Engineer: The target is a bacterial monooxygenase, with this sequence: MTEGPTLLIFDFPARPPGGPEQVAALRALAKDIAAEPGLLWKIWTESAEEKRAGGVYLFRSRAAAEAYHARHAARLAKAGITEIEATYRDVNETLSRVTRAPLG

The starting binder is this nanobody: EVQLVESGGGVVQPGGSLRLSCAASGFTISDAIMYWYRQAAGIERELIARISEEGDTYYVDSVKGRFTISRDNSENTMYLQMNSLRAEDTGLYYCAALVFSLEKGFPVLYWGQGTLVTVSS

Backbone model:
């Protein structure tokens, strides 16, 4: 199927941070996500006003993105977050490189 | 209540081996991301190994090939097998767990108290 780079976009409801302990936990999670197979990068997204969190991820392949999606959604469900909006997009590599996108 | 209790630290010669244990209670370790951190004198804690919910492992370069993280889900215990120990491995070793729980509604990072490893001739 699609074997090229895949963009995954997560968006979900999130409680406001509870302080330094939440920040430390998110840093630990970020380090774990940085080691995710096939991940090139993640931009962490947030909206305090709308009480939402999420991320924009670039994966080397659709399969890597799908494996992460399943794993991370299961984590969020354990914390009571089940209303996750997830969107997949193929990457137009030629045009993206013209605008200097970090595709690897 | 979440608790992590490390054991297995001690004094060992260079080239020797130790196995650290981390007994967990208050959560199921296969539902968490589990870590080993190390703190040498005068240095901040550093991650050295982790094992994911699915059992995927990660190691920092300085311990790769010498240390092995593992777990026994039936005993709710994580292990760190440390081989070919060097003087620079001396430090306080901490077990940590990133737990996603409904009670908190966000992930929480829990720490053990640490177990001391001294590598000296």
């Amino acid at each position: 199927m699609t074997e090229g780079p895949t963009l995954l976009i997560f968006d979900f409801p999130a409680r406001p941070p509870g302080g330094p302990e939440q920040v430390a936990a998110l840093r630990a999670l970020a380090k774990d996500i940085a080691a995710e197979p096939g991940l090139l990068w993640k931009i962490w997204t947030e909206s305090a006003e709308e009480k939402r969190a999420g991320g924009v991820y670039l994966f080397r392949s659709r399969a890597a993105a799908e494996a992460y999606h399943a794993r991370h959604a299961a984590r969020l469900a354990k914390a009571g977050i089940t209303e996750i909006e997830a969107t997949y997009r193929d990457v137009n590599e030629t045009l993206s490189r013209v605008t200097r996108a970090p595709l690897g | 209540e979440v608790q992590l209790v490390e054991s297995g630290g001690g004094v060992v010669q260079p080239g020797g081996s130790l196995r650290l244990s981390c007994a967990a209670s208050g959560f199921t370790i296969s539902d968490a991301i589990m870590y080993w951190y190390r703190q040498a004198a005068g240095i901040e804690r550093e991650l050295i190994a982790r094992i994911s919910e699915e059992g995927d492992t990660y190691y920092v370069d300085s311990v790769k090939g010498r240390f092995t993280i593992s777990r026994d889900n039936s005993e709710n215990t994580m292990y760190l097998q440390m081989n070919s120990l060097r003087a620079e491995d001396t430090g306080l070793y901490y077990c940590a767990a990133l737990v996603f729980s409904l009670e908190k509604g966000f992930p929480v990072l829990y720490w053990g108290q640490g177990t001391l490893v001294t590598v000296s001739s």

Analyst: All structures and binding outcomes discussed here are computed predictions, not measurements.

Engineer: Numbering sequentially along each chain, the first round changes binder Pro107 to Gln. This CDR3 proline only grazes target Ala25 and Leu26. Is the variant expected to keep, gain or lose binding?

Analyst: It is predicted to lose a great deal, so the starting design remains the parent sequence. No reliable bound arrangement emerges. With so little direct contact, the rigid proline may matter mainly for shaping the loop.

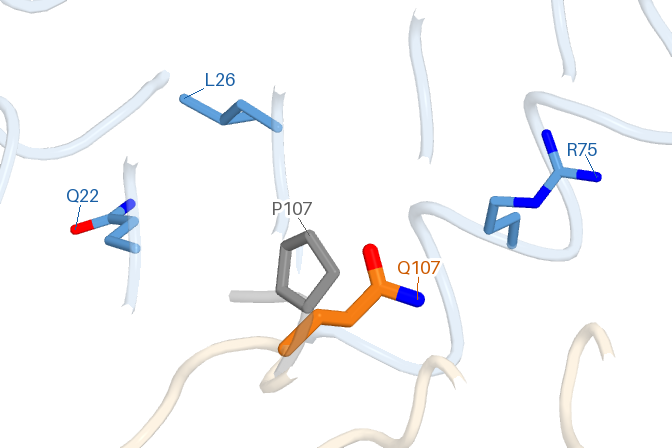
Binder Pro107 to Gln near target Gln22, Leu26 and Arg75, with the old side chain gray, the new one orange and target residues blue. These views use one predicted model apiece and draw its polar contacts as dashes; the text counts only contacts that most of the models share.

Engineer: Phe100, also in CDR3, rests against target Leu29 and Arg75. Would Phe100 to His hurt the binder's grip?

Analyst: Yes, predicted binding weakens sharply, and the binder cannot be placed with confidence. Histidine is smaller and more polar, so it probably covers the leucine and the arginine's hydrocarbon stem poorly.

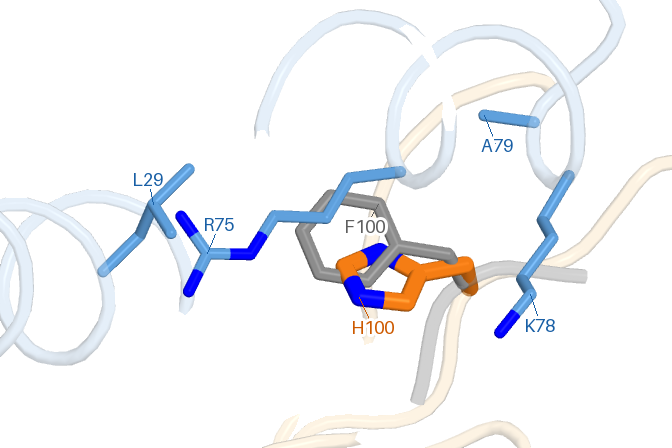
Binder Phe100 to His, with target Leu29, Arg75, Lys78 and Ala79.

Engineer: Leu98 in CDR3 sits against target Ala25 and Leu29. If we introduce Leu98 to Tyr, should we expect improvement?

Analyst: No, expect a steep decline. There is no convincing complex, which suggests that a long, hydroxyl-tipped ring does not fit this nonpolar patch.

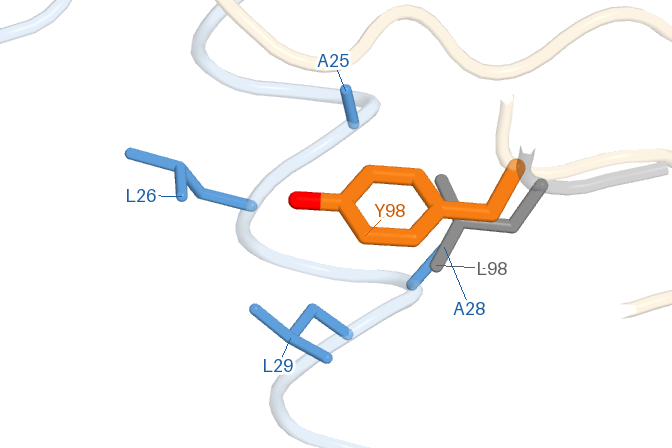
Binder Leu98 to Tyr, with target Ala25, Leu26, Ala28 and Leu29.

Engineer: Ile33 in CDR1 touches target Asp32 and Arg75. Is the Ile33 to Asn variant a stronger binder?

Analyst: No, it is predicted to bind about as well, and the parent sequence stays. Asn33 and binder Tyr35 both gain hydrogen bonds to target Asp32. Binder Glu53 moves its salt bridge from target Arg75 to Lys78, while binder Asp31 stops packing against that lysine. The new polar contacts may offset the lost packing.

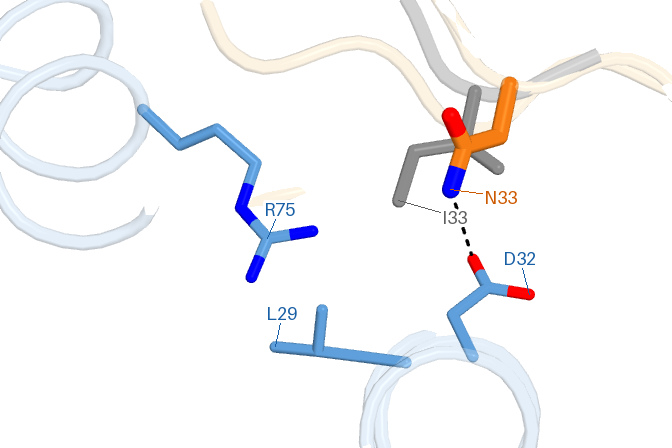
Binder Ile33 to Asn, with target Leu29, Asp32 and Arg75.

Engineer: Phe106 in CDR3 lies against target Gln22. How would Phe106 to Arg change the interaction?

Analyst: It is predicted to strengthen it, and this variant becomes the parent sequence. Arginine still packs against Gln22, though binder Ile33 loses contact with target Arg75 and binder Asp56 loses its salt bridge to target Arg71. A long chain with a polar tip may suit this spot, but the contacts do not explain the gain.

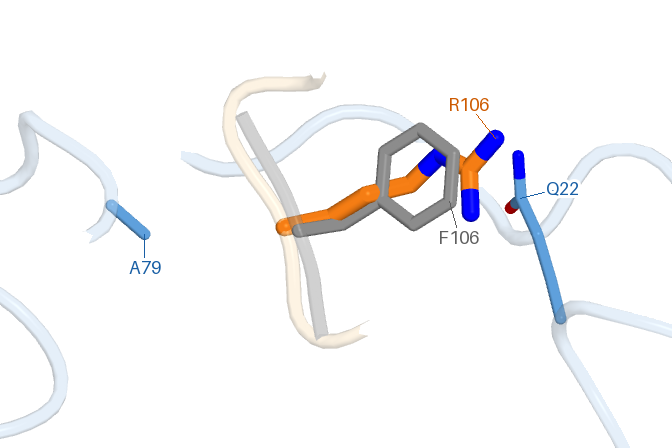
Binder Phe106 to Arg, with target Gln22 and Ala79.

Engineer: Asp56 in CDR2 now has no stable partner on the target. Should Asp56 to Ser keep, gain or lose binding?

Analyst: It is expected to lose binding. Serine finds no partner either, and a backbone hydrogen bond from binder Leu102 to target Lys78 gives way to one from binder Gly105 to target Ala79. The aspartate's charge may help at a distance.

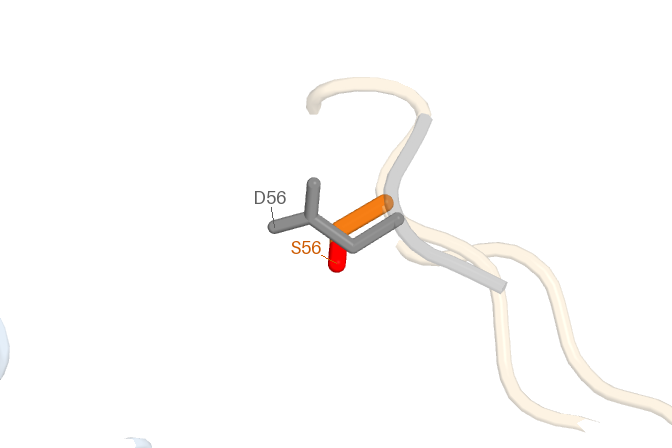
Binder Asp56 to Ser, with no target residue near enough to draw.

Engineer: Glu53 in CDR2 packs against target Arg75 and forms a salt bridge with it. Would Glu53 to Tyr hurt the grip?

Analyst: Yes, modelled binding is much weaker. Tyrosine still touches Arg75 but cannot pair with its charge. CDR3 picks up contacts with target Leu26, Leu76 and Gly80, yet binder Phe100 leaves Leu29 and Arg75, and binder Leu102 loses its backbone bond. The salt bridge may help hold the wider interface in register.

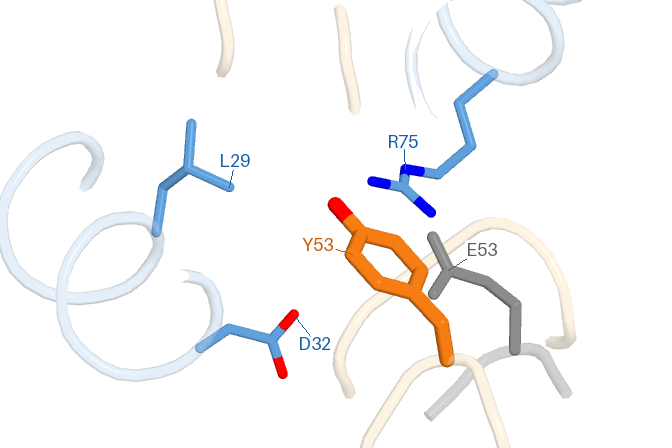
Binder Glu53 to Tyr, with target Leu29, Asp32 and Arg75.

Engineer: This round repeats Leu98 to Tyr, now alongside Arg106. The leucine still meets target Ala25 and Leu29. Should we expect improvement here?

Analyst: No, expect another large decline, again without a dependable bound structure. Arg106 apparently cannot make up for the ring's poor fit.

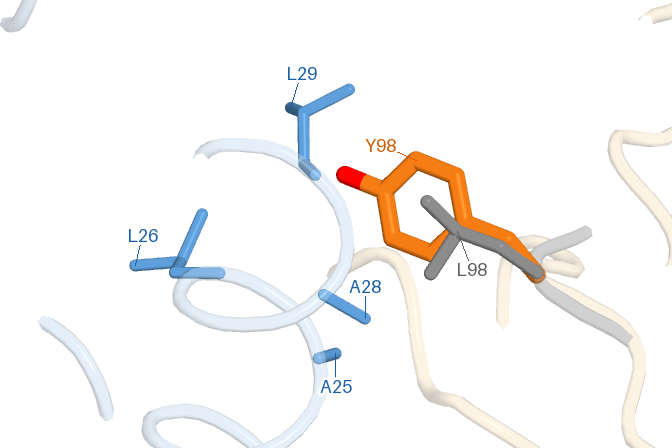
Binder Leu98 to Tyr laid onto the earlier design's pose, with target Ala25, Leu26, Ala28 and Leu29.

Engineer: Leu98 to Phe offers the same two target residues a ring without the hydroxyl. Is that a stronger binder?

Analyst: No, it is predicted to be far weaker, and its placement is just as uncertain. Since both rings fare badly, size or shape is a likelier problem than the hydroxyl alone.

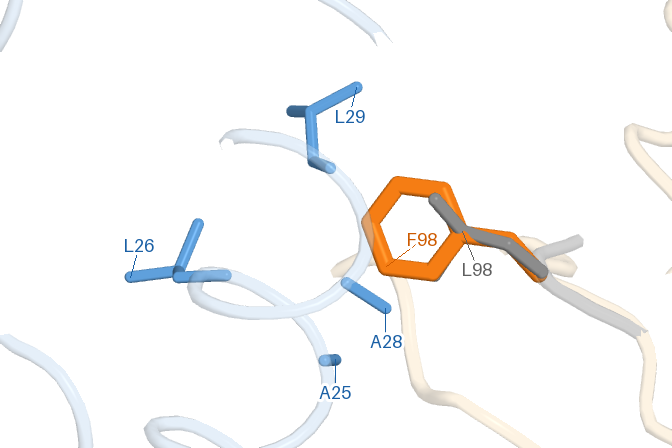
Binder Leu98 to Phe laid onto the earlier design's pose, with target Ala25, Leu26, Ala28 and Leu29.

Engineer: In the parent sequence, Ile33 packs against only target Asp32. How would Ile33 to His change the interaction?

Analyst: It is predicted to weaken it greatly, leaving no trustworthy binding mode. Asparagine is tolerated here in the starting design, so the ring's bulk seems more to blame than its polarity.

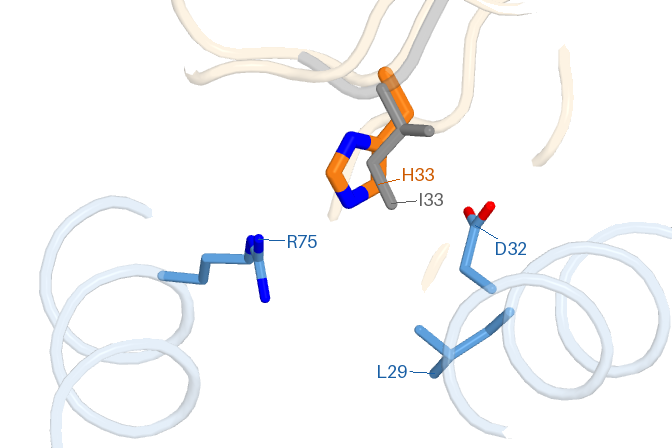
Binder Ile33 to His, with target Leu29, Asp32 and Arg75.

Engineer: Ile29 in CDR1 makes no lasting contact with the target. Is Ile29 to Phe expected to keep, gain or lose binding?

Analyst: A large gain is expected, and Phe29 joins Arg106 in the parent sequence. It makes no steady contact itself, but binder Ile33 regains target Arg75, binder Tyr35 packs against target Ala28, and framework Leu47 meets target Lys31. The larger side chain may fill space within the nanobody and settle CDR1 into a better shape.

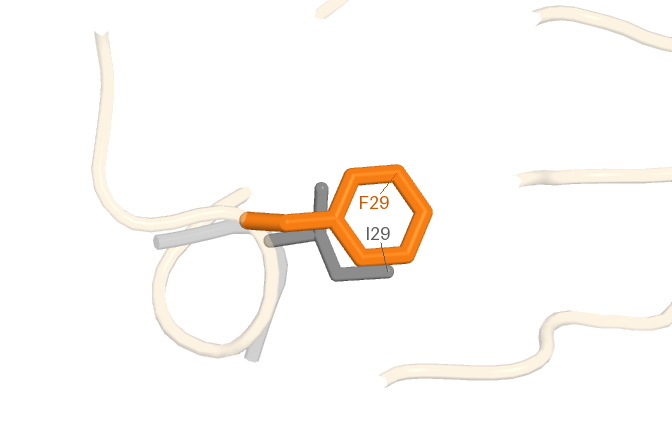
Binder Ile29 to Phe, with no target residue near enough to draw.

Engineer: Binder Arg106 leans on target Gln22. Would Arg106 to Ala hurt the grip?

Analyst: Yes, predicted binding falls steeply. Alanine only brushes target Gln22 and Ala79. Binder Phe100 loses Ala79, and the backbone bond at binder Leu102 is again traded for one at Gly105. Phenylalanine and arginine both reach Gln22, so length probably matters here.

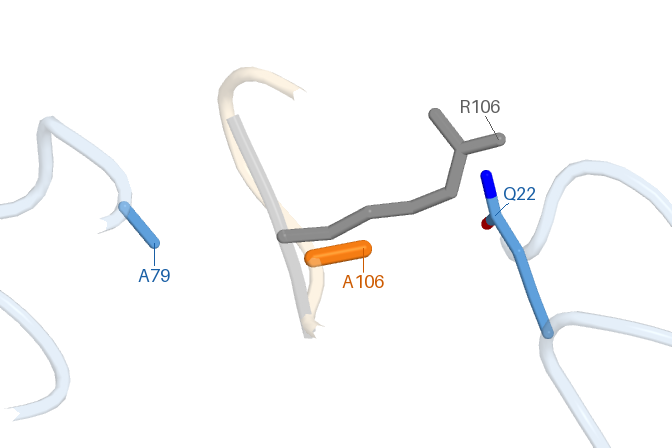
Binder Arg106 to Ala, with target Gln22 and Ala79.

Engineer: Leu102 in CDR3 bonds to target Lys78, backbone to backbone. If we introduce Leu102 to Asn, should the binder improve?

Analyst: No, expect a large decline. The bond survives and binder Glu53 regains packing against target Arg75, but binder Tyr35, Phe100 and Leu109 lose packing against target Ala28, Ala79 and Ala24, respectively. A small polar side chain may support the loop less well.

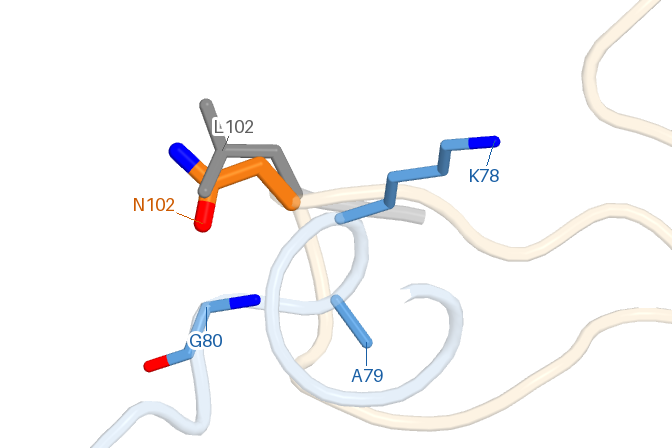
Binder Leu102 to Asn, with target Lys78, Ala79 and Gly80.

Engineer: Tyr58 in CDR2 covers target Ala35. Is the Tyr58 to Phe variant a stronger binder?

Analyst: No, it is predicted to be weaker. The ring still covers Ala35, while binder Phe100 slips off target Ala79. The hydroxyl seems useful, though the contacts do not show why.

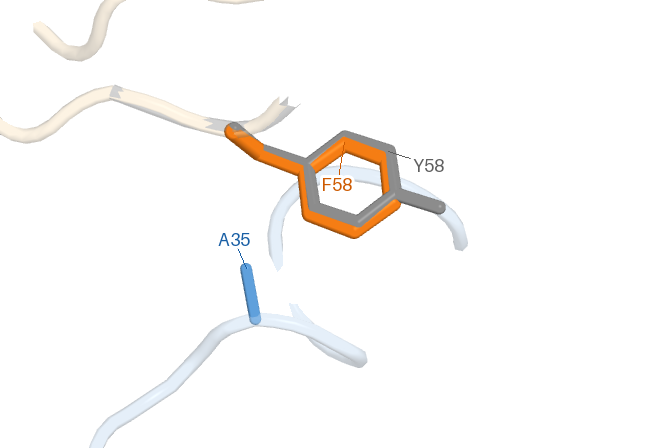
Binder Tyr58 to Phe, with target Ala35.

Engineer: Asp31 in CDR1 lies against target Lys78 and forms a salt bridge with it. How would Asp31 to Gln change the interaction?

Analyst: It is expected to weaken it severely. Glutamine keeps the packing without the salt bridge, and binder Phe100 loses target Ala79. The negative charge is probably what counts beside this lysine.

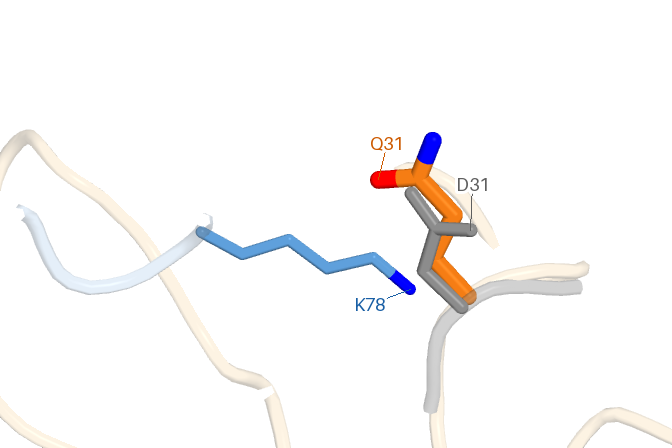
Binder Asp31 to Gln, with target Lys78.

Engineer: Ser52 in CDR2 just skims target Asp32. Should Ser52 to Asn keep, gain or lose binding?

Analyst: It is predicted to gain binding, so Asn52 enters the parent sequence. It lightly touches target Asp32, Arg71 and Arg75. The longer amide may complement this charged patch, although no firm new bond accounts for the gain.

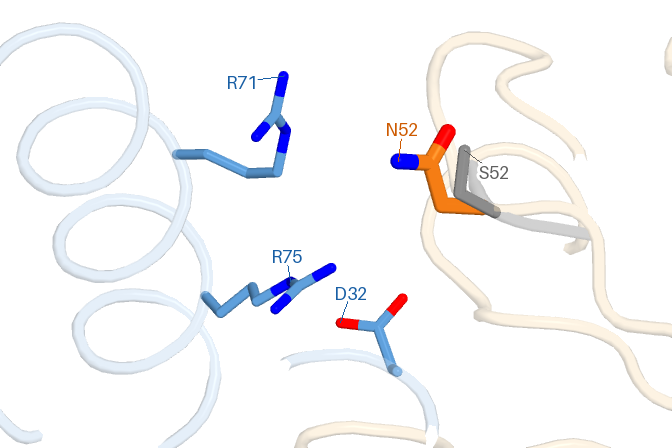
Binder Ser52 to Asn, with target Asp32, Arg71 and Arg75.

Engineer: Tyr35 in CDR1 packs against target Ala28 and hydrogen-bonds to its backbone. Would Tyr35 to Phe hurt the grip?

Analyst: No, predicted binding holds steady, and the parent sequence keeps tyrosine. Phenylalanine gives up the hydrogen bond but retains the packing, suggesting that the ring does most of the work.

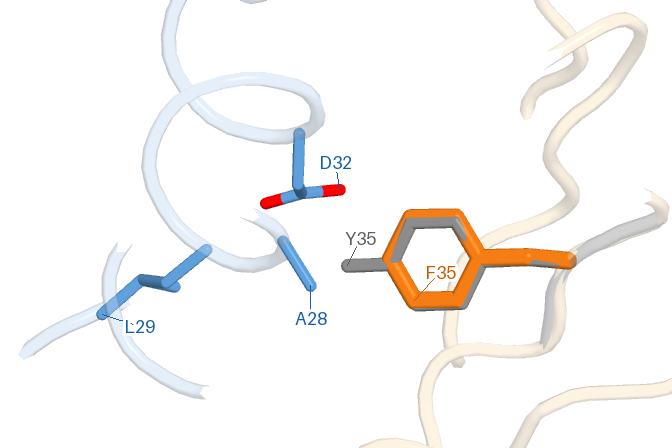
Binder Tyr35 to Phe, with target Ala28, Leu29 and Asp32.

Engineer: Back at binder Leu102, with its backbone bond to target Lys78, should we expect improvement from Leu102 to His?

Analyst: No, expect no meaningful change, so leucine stays. The backbone bond persists. Histidine is polar too, so asparagine's poor showing may reflect size or backbone preference more than polarity.

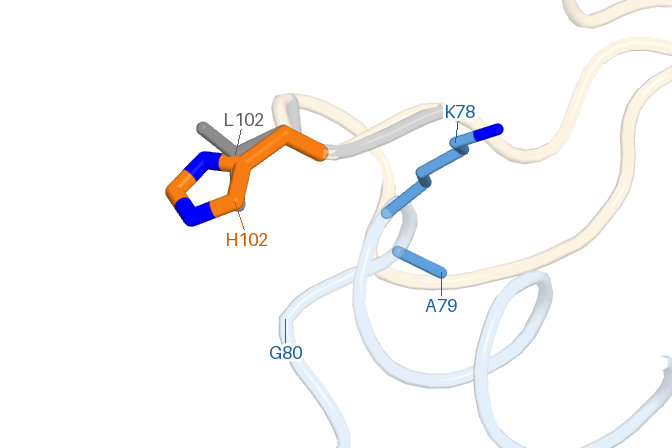
Binder Leu102 to His, with target Lys78, Ala79 and Gly80.

Engineer: Binder Leu98 still rests on target Ala25 and Leu29. Is the Leu98 to Lys variant a stronger binder?

Analyst: No, it is predicted to be much weaker, with no well-defined complex. Lysine is flexible, but burying its charge against nonpolar residues is probably costly.

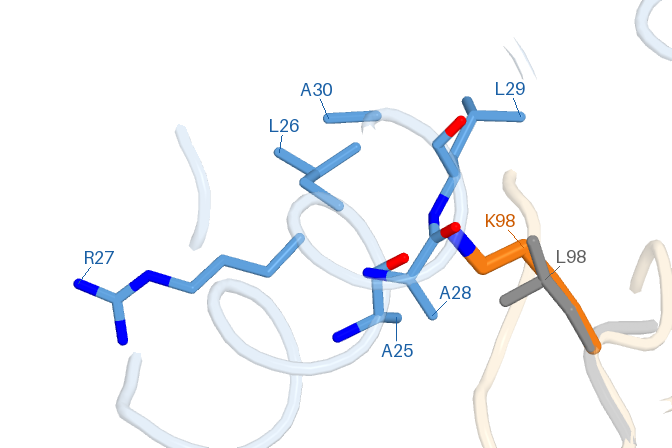
Binder Leu98 to Lys laid onto the earlier design's pose, with target Ala25 through Ala30.

Engineer: Which design ranks highest overall?

Analyst: The one carrying Ile29 to Phe, Ser52 to Asn and Phe106 to Arg. It is predicted to bind far better than the start, with a confidently modelled interface. Its sequence is: EVQLVESGGGVVQPGGSLRLSCAASGFTFSDAIMYWYRQAAGIERELIARINEEGDTYYVDSVKGRFTISRDNSENTMYLQMNSLRAEDTGLYYCAALVFSLEKGRPVLYWGQGTLVTVSS

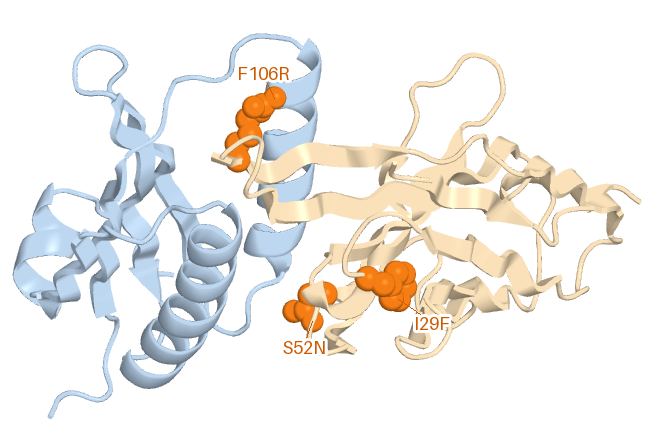
The whole final complex, with the target pale blue, the binder pale orange and the changed side chains Phe29, Asn52 and Arg106 as orange spheres.

Engineer: What does this target want from a binder?

Analyst: The predictions favor a snug nonpolar surface against the target helix bearing Ala24, Ala25, Ala28 and Leu29. The binder supplies it through leucine at 98, phenylalanine at 100 and an aromatic ring at 35, along with Leu109, which no round varies.

Beside that patch, they favor complementary charges, especially binder Asp31 with target Lys78 and binder Glu53 with target Arg75. In the final model, binder Glu54 and Asp56 also pair with target Arg71, and binder Arg50 with target Asp32. Asparagine is preferred at binder position 52, tyrosine at 58, and a long side chain at 106, with arginine the best of those tried. Binder Phe29 and Pro107 matter despite little or no target contact, probably by shaping the loops.

The changes to avoid, according to the predictions, are aromatic rings or lysine at 98, histidine at 33 or 100, asparagine at 102, alanine at 106, glutamine at 107, and loss of the acids at 31, 53 or 56.